Mutating an antibody Fv against a HigA family antidote protein

The binder, an antibody Fv, covered a patch of helices and adjoining loops on a HigA family addiction module antidote protein from Acetobacteraceae. That surface mixed hydrophobic side chains with charged ones and exposed backbone. All structures and binding outcomes here were computational predictions, and none was measured.

Target sequence: MTKPRIRTHPGEVLLEEFMRPLALSANALARDLAVPPNRITAIINPVAPRSITPDTALRLSRYFGTTPEFWMNLQAAHDLSKAQAESAERIAAEVQPRAA

Starting design: VH: EVQLVESGAEVKKPGASVKVSCKASGYGSSRAIIHWVRQAPGQRLEWMGWIMMRYGGRKYSQKFQDRVTITRDTSASTAYMELSSLRSEDTAIYYCARPRYDDSDSSYRYLFAALDYWGQGTLVTVSS VL: QSALTQPASVSGSPGQSITISCTGTSSNIGYSDYVSWFQQHPGKAPKLMLYDVSKRPSGVSSRFSGSKSGNTASLTISGLQAEDEADYYCSSLARTGTVVFGGGTKLTVL

Folding the sequences together gives this model.
């Protein structure tokens, strides 16, 4: 039995690959992005991370020089892989493929 | 072994652009941060910018941000620095450099402070 | 983006100790411990001597040591040798995520 792998949440990428290498605290980043500090701390929370919104993705992309799609695609990949791990069997039982 | 190999010397006229390449090889090169640093003859080192090879995030020096574009080609493990609207004071050696990468420690601490690997430099001469 | 301040030159005799200072602001040297020192011989690329204020890469002599207090970092070279004669640069991460170098110090061994 193969279990789906839950993809890395973009908050982990933000914290470990962007913020820590630059010595950026959540407060400093939030100030530079012109957002409340709790928006950043909620996204990088290791236990229950909040989703990156399109507004946050636009701000991060402008600040770090990525595309906004970089952040949004990471979020979508995480969310889909999590939903597959948690609900795929239930959905397969509830929904049948449309007959061709 | 880690290596950074830069493209050859260039001679340019004022107003032109130059694009210097930096091919990275060896341990950690696909996850590396590549910095560009220049040094005019007899002058101090000047940082121009960095790019994350894996993620494409980048930052530029305020001095150069209007004229420099740093890009990468992940399939070729190559970073590029393009400087436009060249002036005579842009005559310098242009280095690429990368930090150490240590997967047993927080690698982010080597991004900027531990530029352990340097290219041999690319001389760009701007003259009329 | 002002350079970190270093003395233009320092000198010492073989066997002595010398110290090179590197002064910045609360937005760079005072911001983090991402402080490095580089040695550069004529015609050569810079070589990393210290990182994270005081850590030595493997292959760098323990004669090279570093410290930081407030907005000033220091490089100390003990047991000075002729091959230590070179230019020395400090660097620091600025709070903006950019890097700043010092103006450089020419070390002469007399």
């Amino acid at each position: 039995m193969t279990k789906p792998r839950i993809r890395t949440h973009p908050g982990e990428v933000l914290l470990e690959e962007f913020m820590r290498p630059l010595a950026l605290s959540a407060n400093a980043l939030a100030r530079d992005l012109a957002v409340p500090p709790n928006r950043i701390t909620a996204i990088i929370n290791p236990v229950a991370p909040r989703s990156i919104t399109p507004d946050t993705a636009l701000r991060l992309s402008r600040y770090f020089g990525t595309t906004p799609e970089f952040w949004m695609n990471l979020q979508a990949a995480h969310d889909l892989s999590k939903a597959q791990a948690e609900s795929a069997e239930r959905i397969a039982a509830e929904v049948q493929p449309r007959a061709a | 072994e880690v290596q950074l190999v830069e493209s050859g010397a260039e001679v340019k006229k004022p107003g032109a652009s130059v694009k210097v390449s930096c091919k990275a090889s060896g341990y950690g090169s696909s996850r590396a941060i590549i910095h560009w640093v220049r040094q005019a003859p007899g002058q101090r080192l000047e940082w121009m910018g960095w790019i994350m090879m894996r993620y494409g995030g980048r930052k530029y020096s305020q001095k150069f941000q209007d004229r420099v574009t740093i890009t990468r080609d992940t399939s070729a493990s190559t970073a590029y620095m393009e400087l436009s609207s060249l002036r005579s004071e842009d005559t310098a050696i242009y280095y690429c450099a990368r930090p150490r990468y240590d997967d047993s420690d927080s690698s982010y601490r080597y991004l900027f402070a531990a530029l352990d690997y340097w290219g041999q430099g690319t001389l760009v001469t701007v003259s009329s | 983006q002002s350079a970190l301040t270093q003395p233009a030159s320092v000198s010492g005799s073989p066997g002595q100790s010398i110290t090179i200072s590197c002064t910045g602001t609360s937005s760079n040297i005072g911001y983090s411990d991402y402080v490095s020192w580089f040695q550069q011989h004529p015609g050569k690329a810079p070589k990393l001597m210290l990182y994270d204020v005081s850590k030595r890469p493997s292959g760098v002599s323990s004669r090279f040591s570093g410290s930081k207090s407030g907005n000033t970092a220091s490089l100390t070279i003990s047991g000075l040798q002729a091959e230590d004669e070179a230019d020395y640069y400090c660097s620091s991460l600025a709070r903006t995520g950019t890097v700043v170098f010092g103006g450089g110090t020419k070390l002469t061994v007399l």

Residues were numbered sequentially along each chain, not by an antibody scheme. Those marked heavy or light belong to the binder. Each round began from the best design so far and was compared with it.

Round 1 combined heavy R31H and light Y31I. Heavy Arg31 had formed a salt bridge with target Glu17, while light Tyr31 had rested on target Ala23 and hydrogen-bonded to its backbone. The calculation strongly disfavored the pair and produced no reliable complex. Histidine is mostly uncharged and isoleucine lacks a hydroxyl, so either could have cost a polar contact. The starting design stayed.

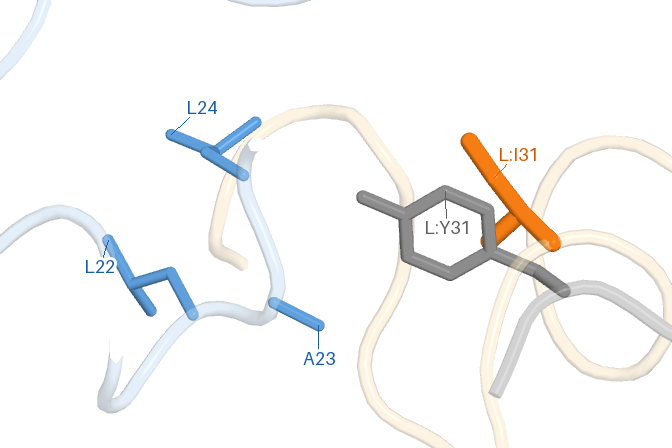
Light Y31I near target Leu22, Ala23 and Leu24, with the old side chain gray, the new one orange and the target blue. Throughout, dashed lines are the polar contacts of just the one model drawn; the text counts only contacts that most of the models share.

Round 2 brought heavy Y55F, heavy D116E and light T96Y. Heavy Tyr55 had lain against target Val13, Glu17, Phe18 and Phe70, light Thr96 had grazed target Tyr63, and heavy Asp116 had made no lasting contact. This variant came out ahead in the prediction, and all three mutations were carried forward. Heavy Phe55 kept the same neighbors, light Tyr96 reached target Asp32, and heavy Glu116 stayed off the target. Removing a hydroxyl from a largely hydrophobic site may have helped, as may the added contact, but the effects were not separated.

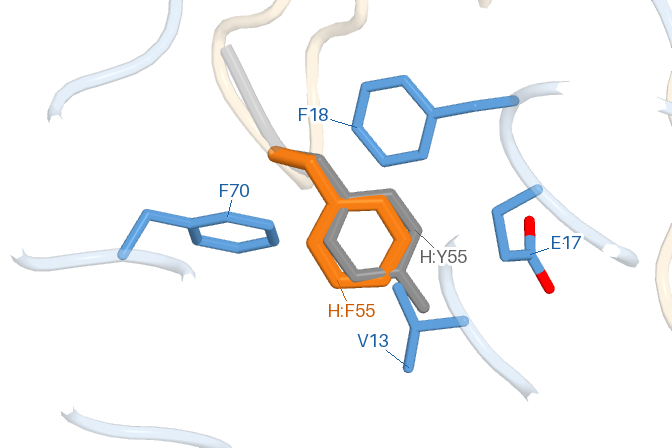
Heavy Y55F among target Val13, Glu17, Phe18 and Phe70.

In round 3, light L93K replaced a leucine that had leaned on target Leu22. The prediction was essentially unchanged, and the mutation was not kept. The lysine hydrogen-bonded to the backbone of target Leu22 and Ala23. Elsewhere, heavy Ile33 met target Pro21, heavy Met52 met target Leu22, and heavy Arg54 paired with target Glu17. These gains may only have offset the lost leucine contact and the cost of taking a charge out of water.

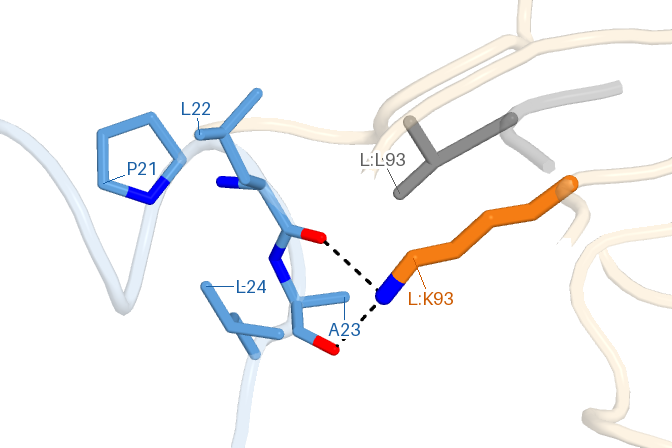
Light L93K beside target Pro21, Leu22, Ala23 and Leu24.

Round 4 tried heavy G56K, heavy Y110F and light G97D. The old residues had only brushed the target, at Gly65, Pro21 and Leu22 respectively. The trio fell far behind in the prediction and was dropped, with no dependable placement on the target. Replacing glycines can strain loops, and an aspartate might sit poorly beside target Leu22, but no single cause could be assigned.

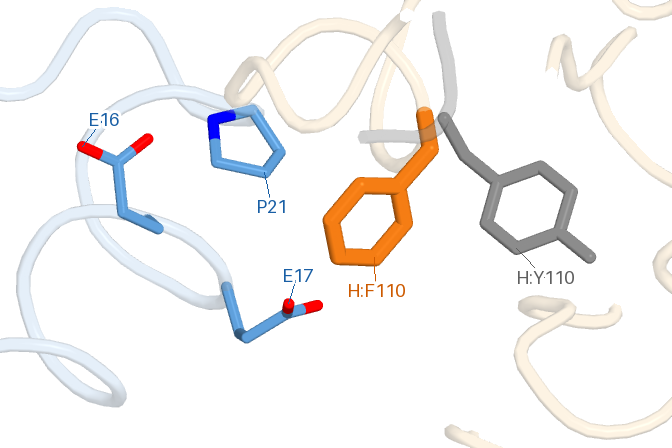
Heavy Y110F laid onto the earlier design's pose, near target Glu16, Glu17 and Pro21.

Round 5 made light G97V alone, at the glycine that had skimmed target Leu22. The calculation favored it, and it joined the best design so far. The valine nestled against target Leu22, Leu24 and Tyr63, while heavy Met52 gained contact with target Leu22 and heavy Arg54 formed a salt bridge with target Glu17. A small branched side chain probably filled hydrophobic space that glycine had left empty.

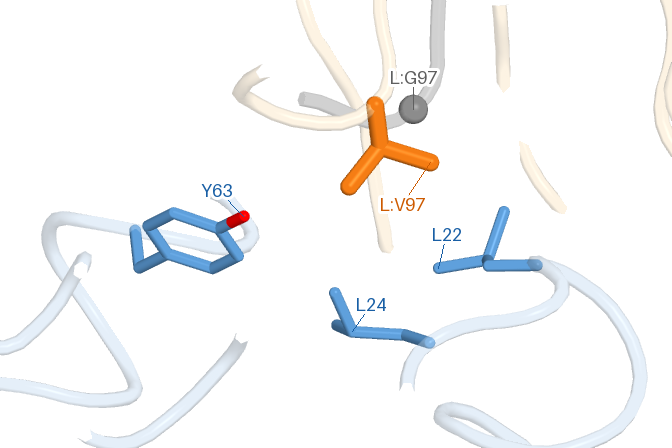
Light G97V with target Leu22, Leu24 and Tyr63.

Round 6 tested heavy R58K, where the arginine's backbone had hydrogen-bonded to the backbone of target Phe64. Although it preserved the charge, the mutation was heavily disfavored by the calculation and was discarded. The lysine held no persistent contact. Since lysine has the same backbone, the arginine side chain may have helped position the loop.

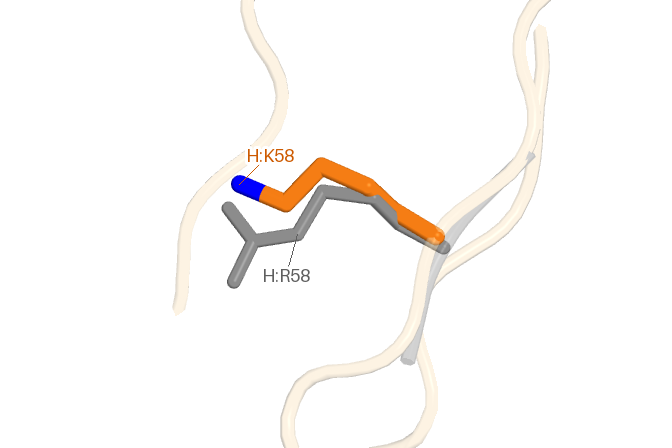
Heavy R58K with the old binder laid onto the new pose and no target residue close enough to draw.

Round 7 introduced heavy F55K at the ring then lying against target Glu17, Phe18 and Phe70. It came out far behind in the prediction and was set aside. No trustworthy complex emerged. Lysine might have paired with the glutamate, but a flexible, charged chain was probably a poor substitute for a ring beside the target's phenylalanines.

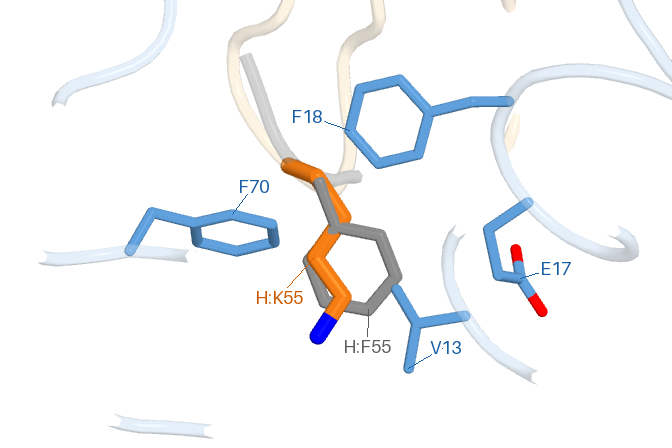
Heavy F55K laid onto the earlier design's pose, among target Val13, Glu17, Phe18 and Phe70.

In round 8, light R95E reversed a charge. Light Arg95 had formed a salt bridge with target Asp32 while lying against the like-charged target Arg31. The calculation disfavored the reversal by a wide margin, so the arginine stayed. The glutamate only grazed target Arg31, although heavy Tyr110 gained contact with target Pro21. Pairing with the aspartate apparently mattered more than relieving the repulsion.

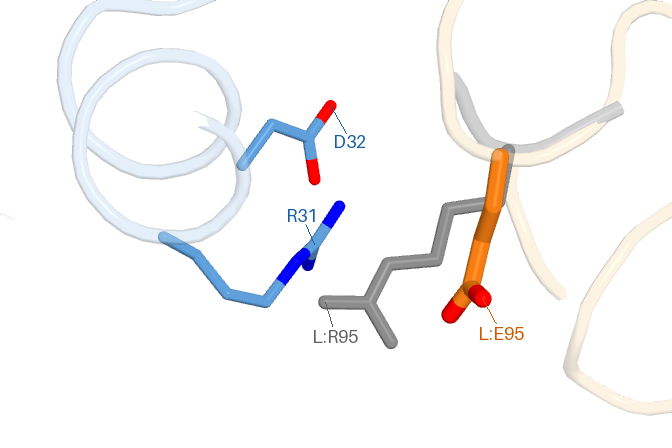
Light R95E next to target Arg31 and Asp32.

Round 9 combined heavy F55Y, heavy R109S and light Y96S. Heavy Phe55 had contacted target Glu17, Phe18 and Phe70, heavy Arg109 had brushed target Arg20, and light Tyr96 had rested on target Asp32. The set came out behind in the prediction and was not retained. Heavy Tyr55 kept the ring's contacts, heavy Ser109 had no stable partner, and light Ser96 only skimmed target Asp32 and Tyr63. This fitted round 2, again without distinguishing the effect of the hydroxyl at heavy 55 from that of the ring at light 96.

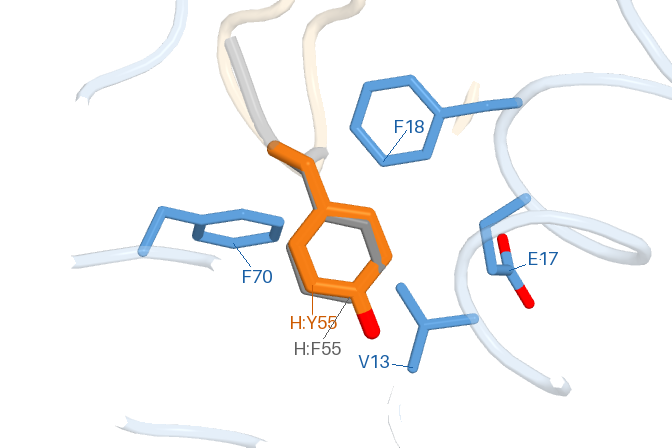
Heavy F55Y among target Val13, Glu17, Phe18 and Phe70.

Round 10 paired heavy R58S, at the backbone link to target Phe64, with heavy S107Q, at a serine with no regular contact. The prediction put the pair far behind, and neither was kept. Heavy Ser58 preserved the backbone hydrogen bond, and heavy Gln107 lightly touched target Arg20 and Pro21. The contacts did not explain the loss, though together with round 6 it suggested a role for the arginine side chain itself.

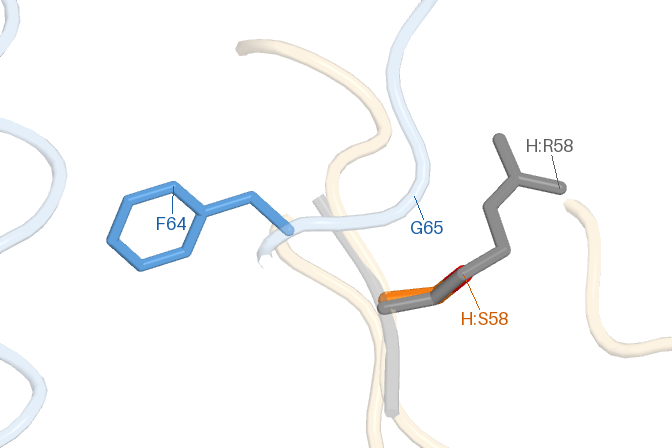
Heavy R58S beside target Phe64 and Gly65.

Round 11 made heavy F55D, heavy Y108F and light Y96F. The old rings had lain, respectively, against target Glu17, Phe18 and Phe70, against target Arg20 and Pro21, and against target Asp32. Strongly disfavored by the calculation, the variant had no convincing bound arrangement and was dropped. The aspartate was a plausible cause, since it replaced a ring with a negative charge near target Glu17, but it was not tested alone.

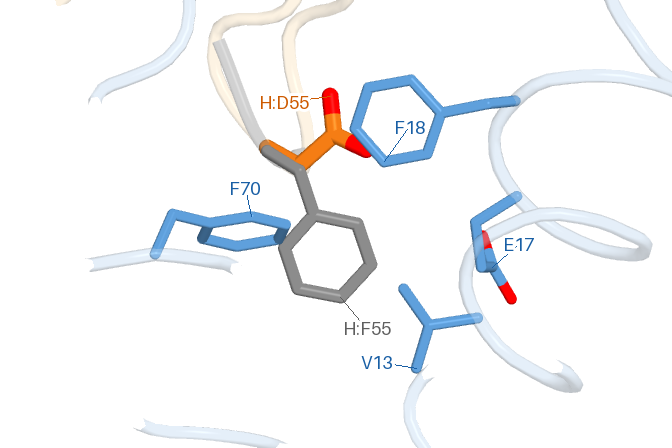
Heavy F55D laid onto the earlier design's pose, among target Val13, Glu17, Phe18 and Phe70.

Round 12 repeated heavy Y108F and light Y96F, now with heavy R31H. The tyrosines had touched target Arg20 and Pro21, and target Asp32, respectively, and heavy Arg31 had paired with target Glu17. This combination also finished far behind in the prediction and was discarded. Heavy His31 merely grazed the glutamate, heavy Phe108 lost its contacts, and light Phe96 stayed against target Asp32. The missing salt bridge was a likely contributor, consistent with round 1, though neither round isolated it.

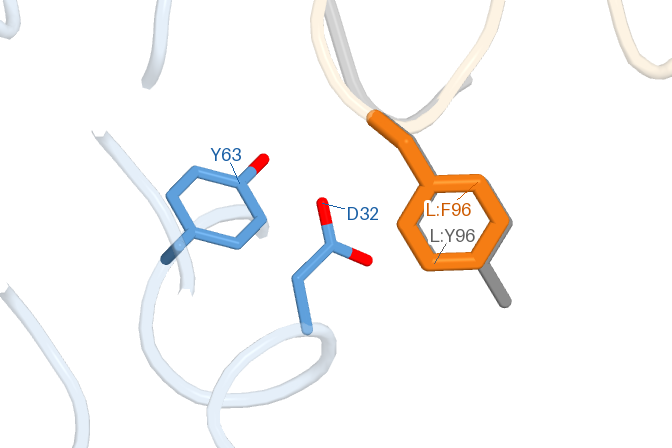
Light Y96F near target Asp32 and Tyr63.

In round 13, heavy R54Y replaced the other arginine paired with target Glu17. The calculation disfavored it sharply, and the arginine was retained. The tyrosine found no consistent partner, the binder shifted, and light Val97 lost contact with target Leu22. The salt bridge had probably helped hold the whole Fv in position.

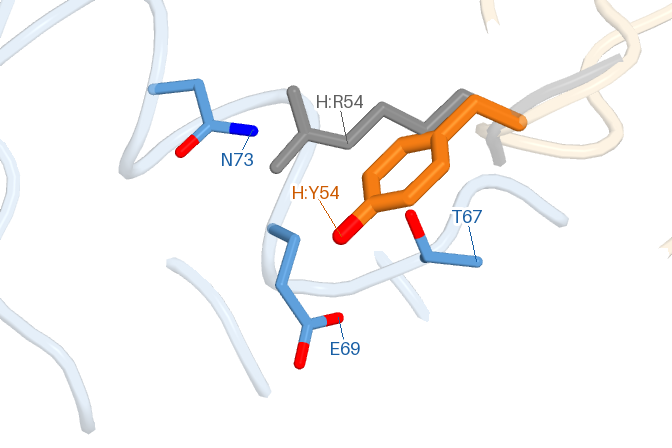
Heavy R54Y with the old binder laid onto the new pose, near target Thr67, Glu69 and Asn73.

Round 14 grouped heavy G57E, heavy F112V and light Y31S. Heavy Gly57 had skimmed target Phe18, Phe64 and Thr66, heavy Phe112 had pressed on target Leu22, and light Tyr31 had by then only brushed target Ala28 and Arg31. The group landed far behind in the prediction, without a credible complex, and was not kept. Glutamate may have crowded the space around the glycine, or valine may have left target Leu22 less covered.

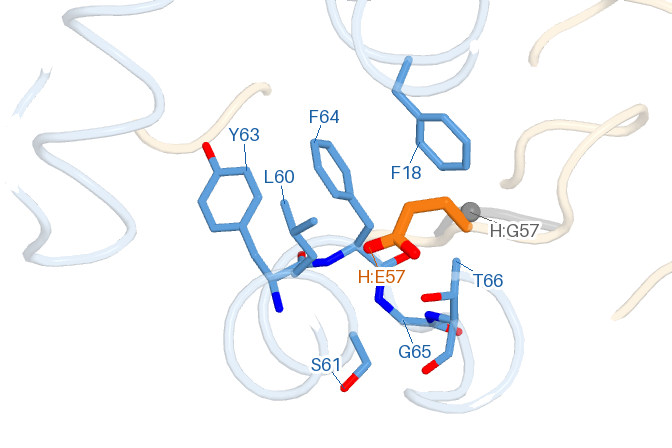
Heavy G57E laid onto the earlier design's pose, near target Phe18, Tyr63, Phe64, Gly65 and Thr66.

Round 15 tested heavy Y108D, at the tyrosine lying against target Arg20 and Pro21. The calculation showed no clear preference, and the best design so far stood. The aspartate made no lasting contact, even with target Arg20. The ring therefore seemed dispensable, which made heavy Y108F a less likely cause of the losses in rounds 11 and 12.

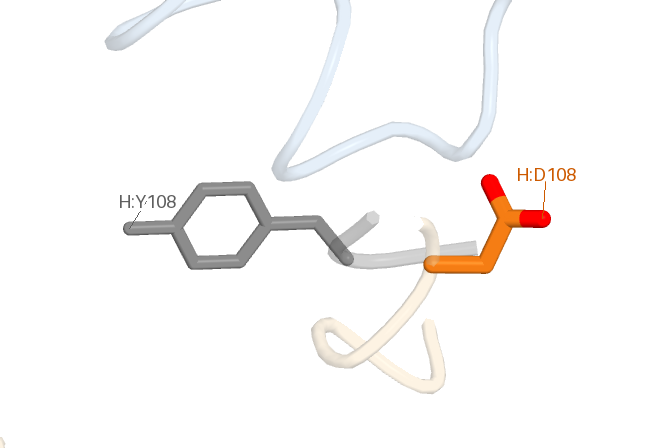
Heavy Y108D with the old binder laid onto the new pose and no target residue close enough to draw.

Round 16 joined heavy L111S with light L93K. In this background heavy Leu111 had no sustained contact, and light Leu93 only grazed target Leu22. The pair was favored by the calculation, and both were carried forward. Heavy Ser111 brushed target Pro21, and light Lys93 again hydrogen-bonded to the backbone of target Leu22 and Ala23. Unlike in round 3, the lysine displaced little hydrophobic contact, which may have made its hydrogen bonds a net gain. The serine could also have contributed.

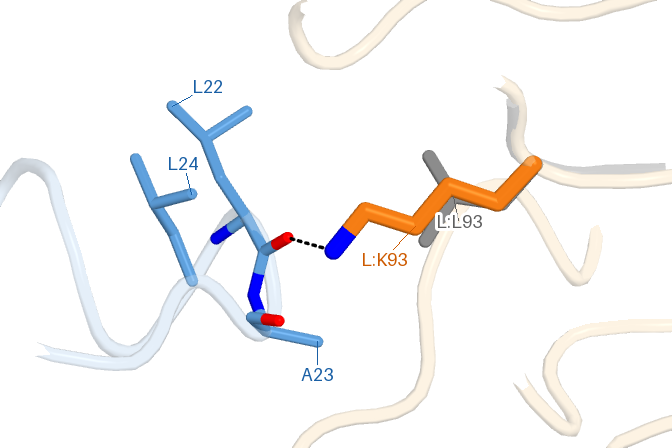
Light L93K beside target Leu22, Ala23 and Leu24.

That variant was the best overall, carrying heavy Y55F, L111S and D116E and light L93K, T96Y and G97V. It came out far ahead of the start in the prediction, with a confidently modelled interface.

Final design: VH: EVQLVESGAEVKKPGASVKVSCKASGYGSSRAIIHWVRQAPGQRLEWMGWIMMRFGGRKYSQKFQDRVTITRDTSASTAYMELSSLRSEDTAIYYCARPRYDDSDSSYRYSFAALEYWGQGTLVTVSS VL: QSALTQPASVSGSPGQSITISCTGTSSNIGYSDYVSWFQQHPGKAPKLMLYDVSKRPSGVSSRFSGSKSGNTASLTISGLQAEDEADYYCSSKARYVTVVFGGGTKLTVL

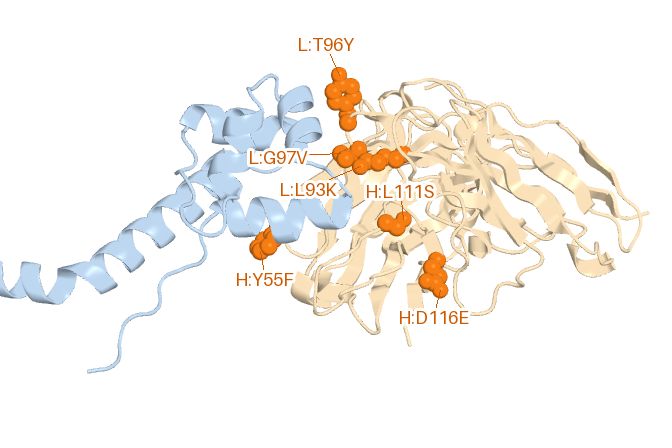
The whole final complex, with the target pale blue, the binder pale orange and the side chains that differ from the start as orange spheres.

Overall, the predictions favored hydrophobic cover for the middle of the target's patch. An aromatic ring at heavy 55, phenylalanine in the best design, suited target Val13, Phe18 and Phe70. Valine at light 97 suited target Leu22, Leu24 and Tyr63, with heavy Trp50, Met52 and Phe112 also surrounding that Leu22. Around this core, the predictions favored arginines at heavy 54 and probably heavy 31 for target Glu17, and at light 95 for target Asp32, with light Tyr96 alongside. They also favored keeping heavy Arg58 by target Phe64 and, with the accompanying changes, lysine at light 93 for the backbone of target Leu22 and Ala23. Heavy 108 tolerated losing its ring. The changes to avoid, by these calculations, were a charge at heavy 55, loss of the arginine salt bridges, even a conservative swap at heavy 58 and, less certainly, charged residues in place of the interface glycines.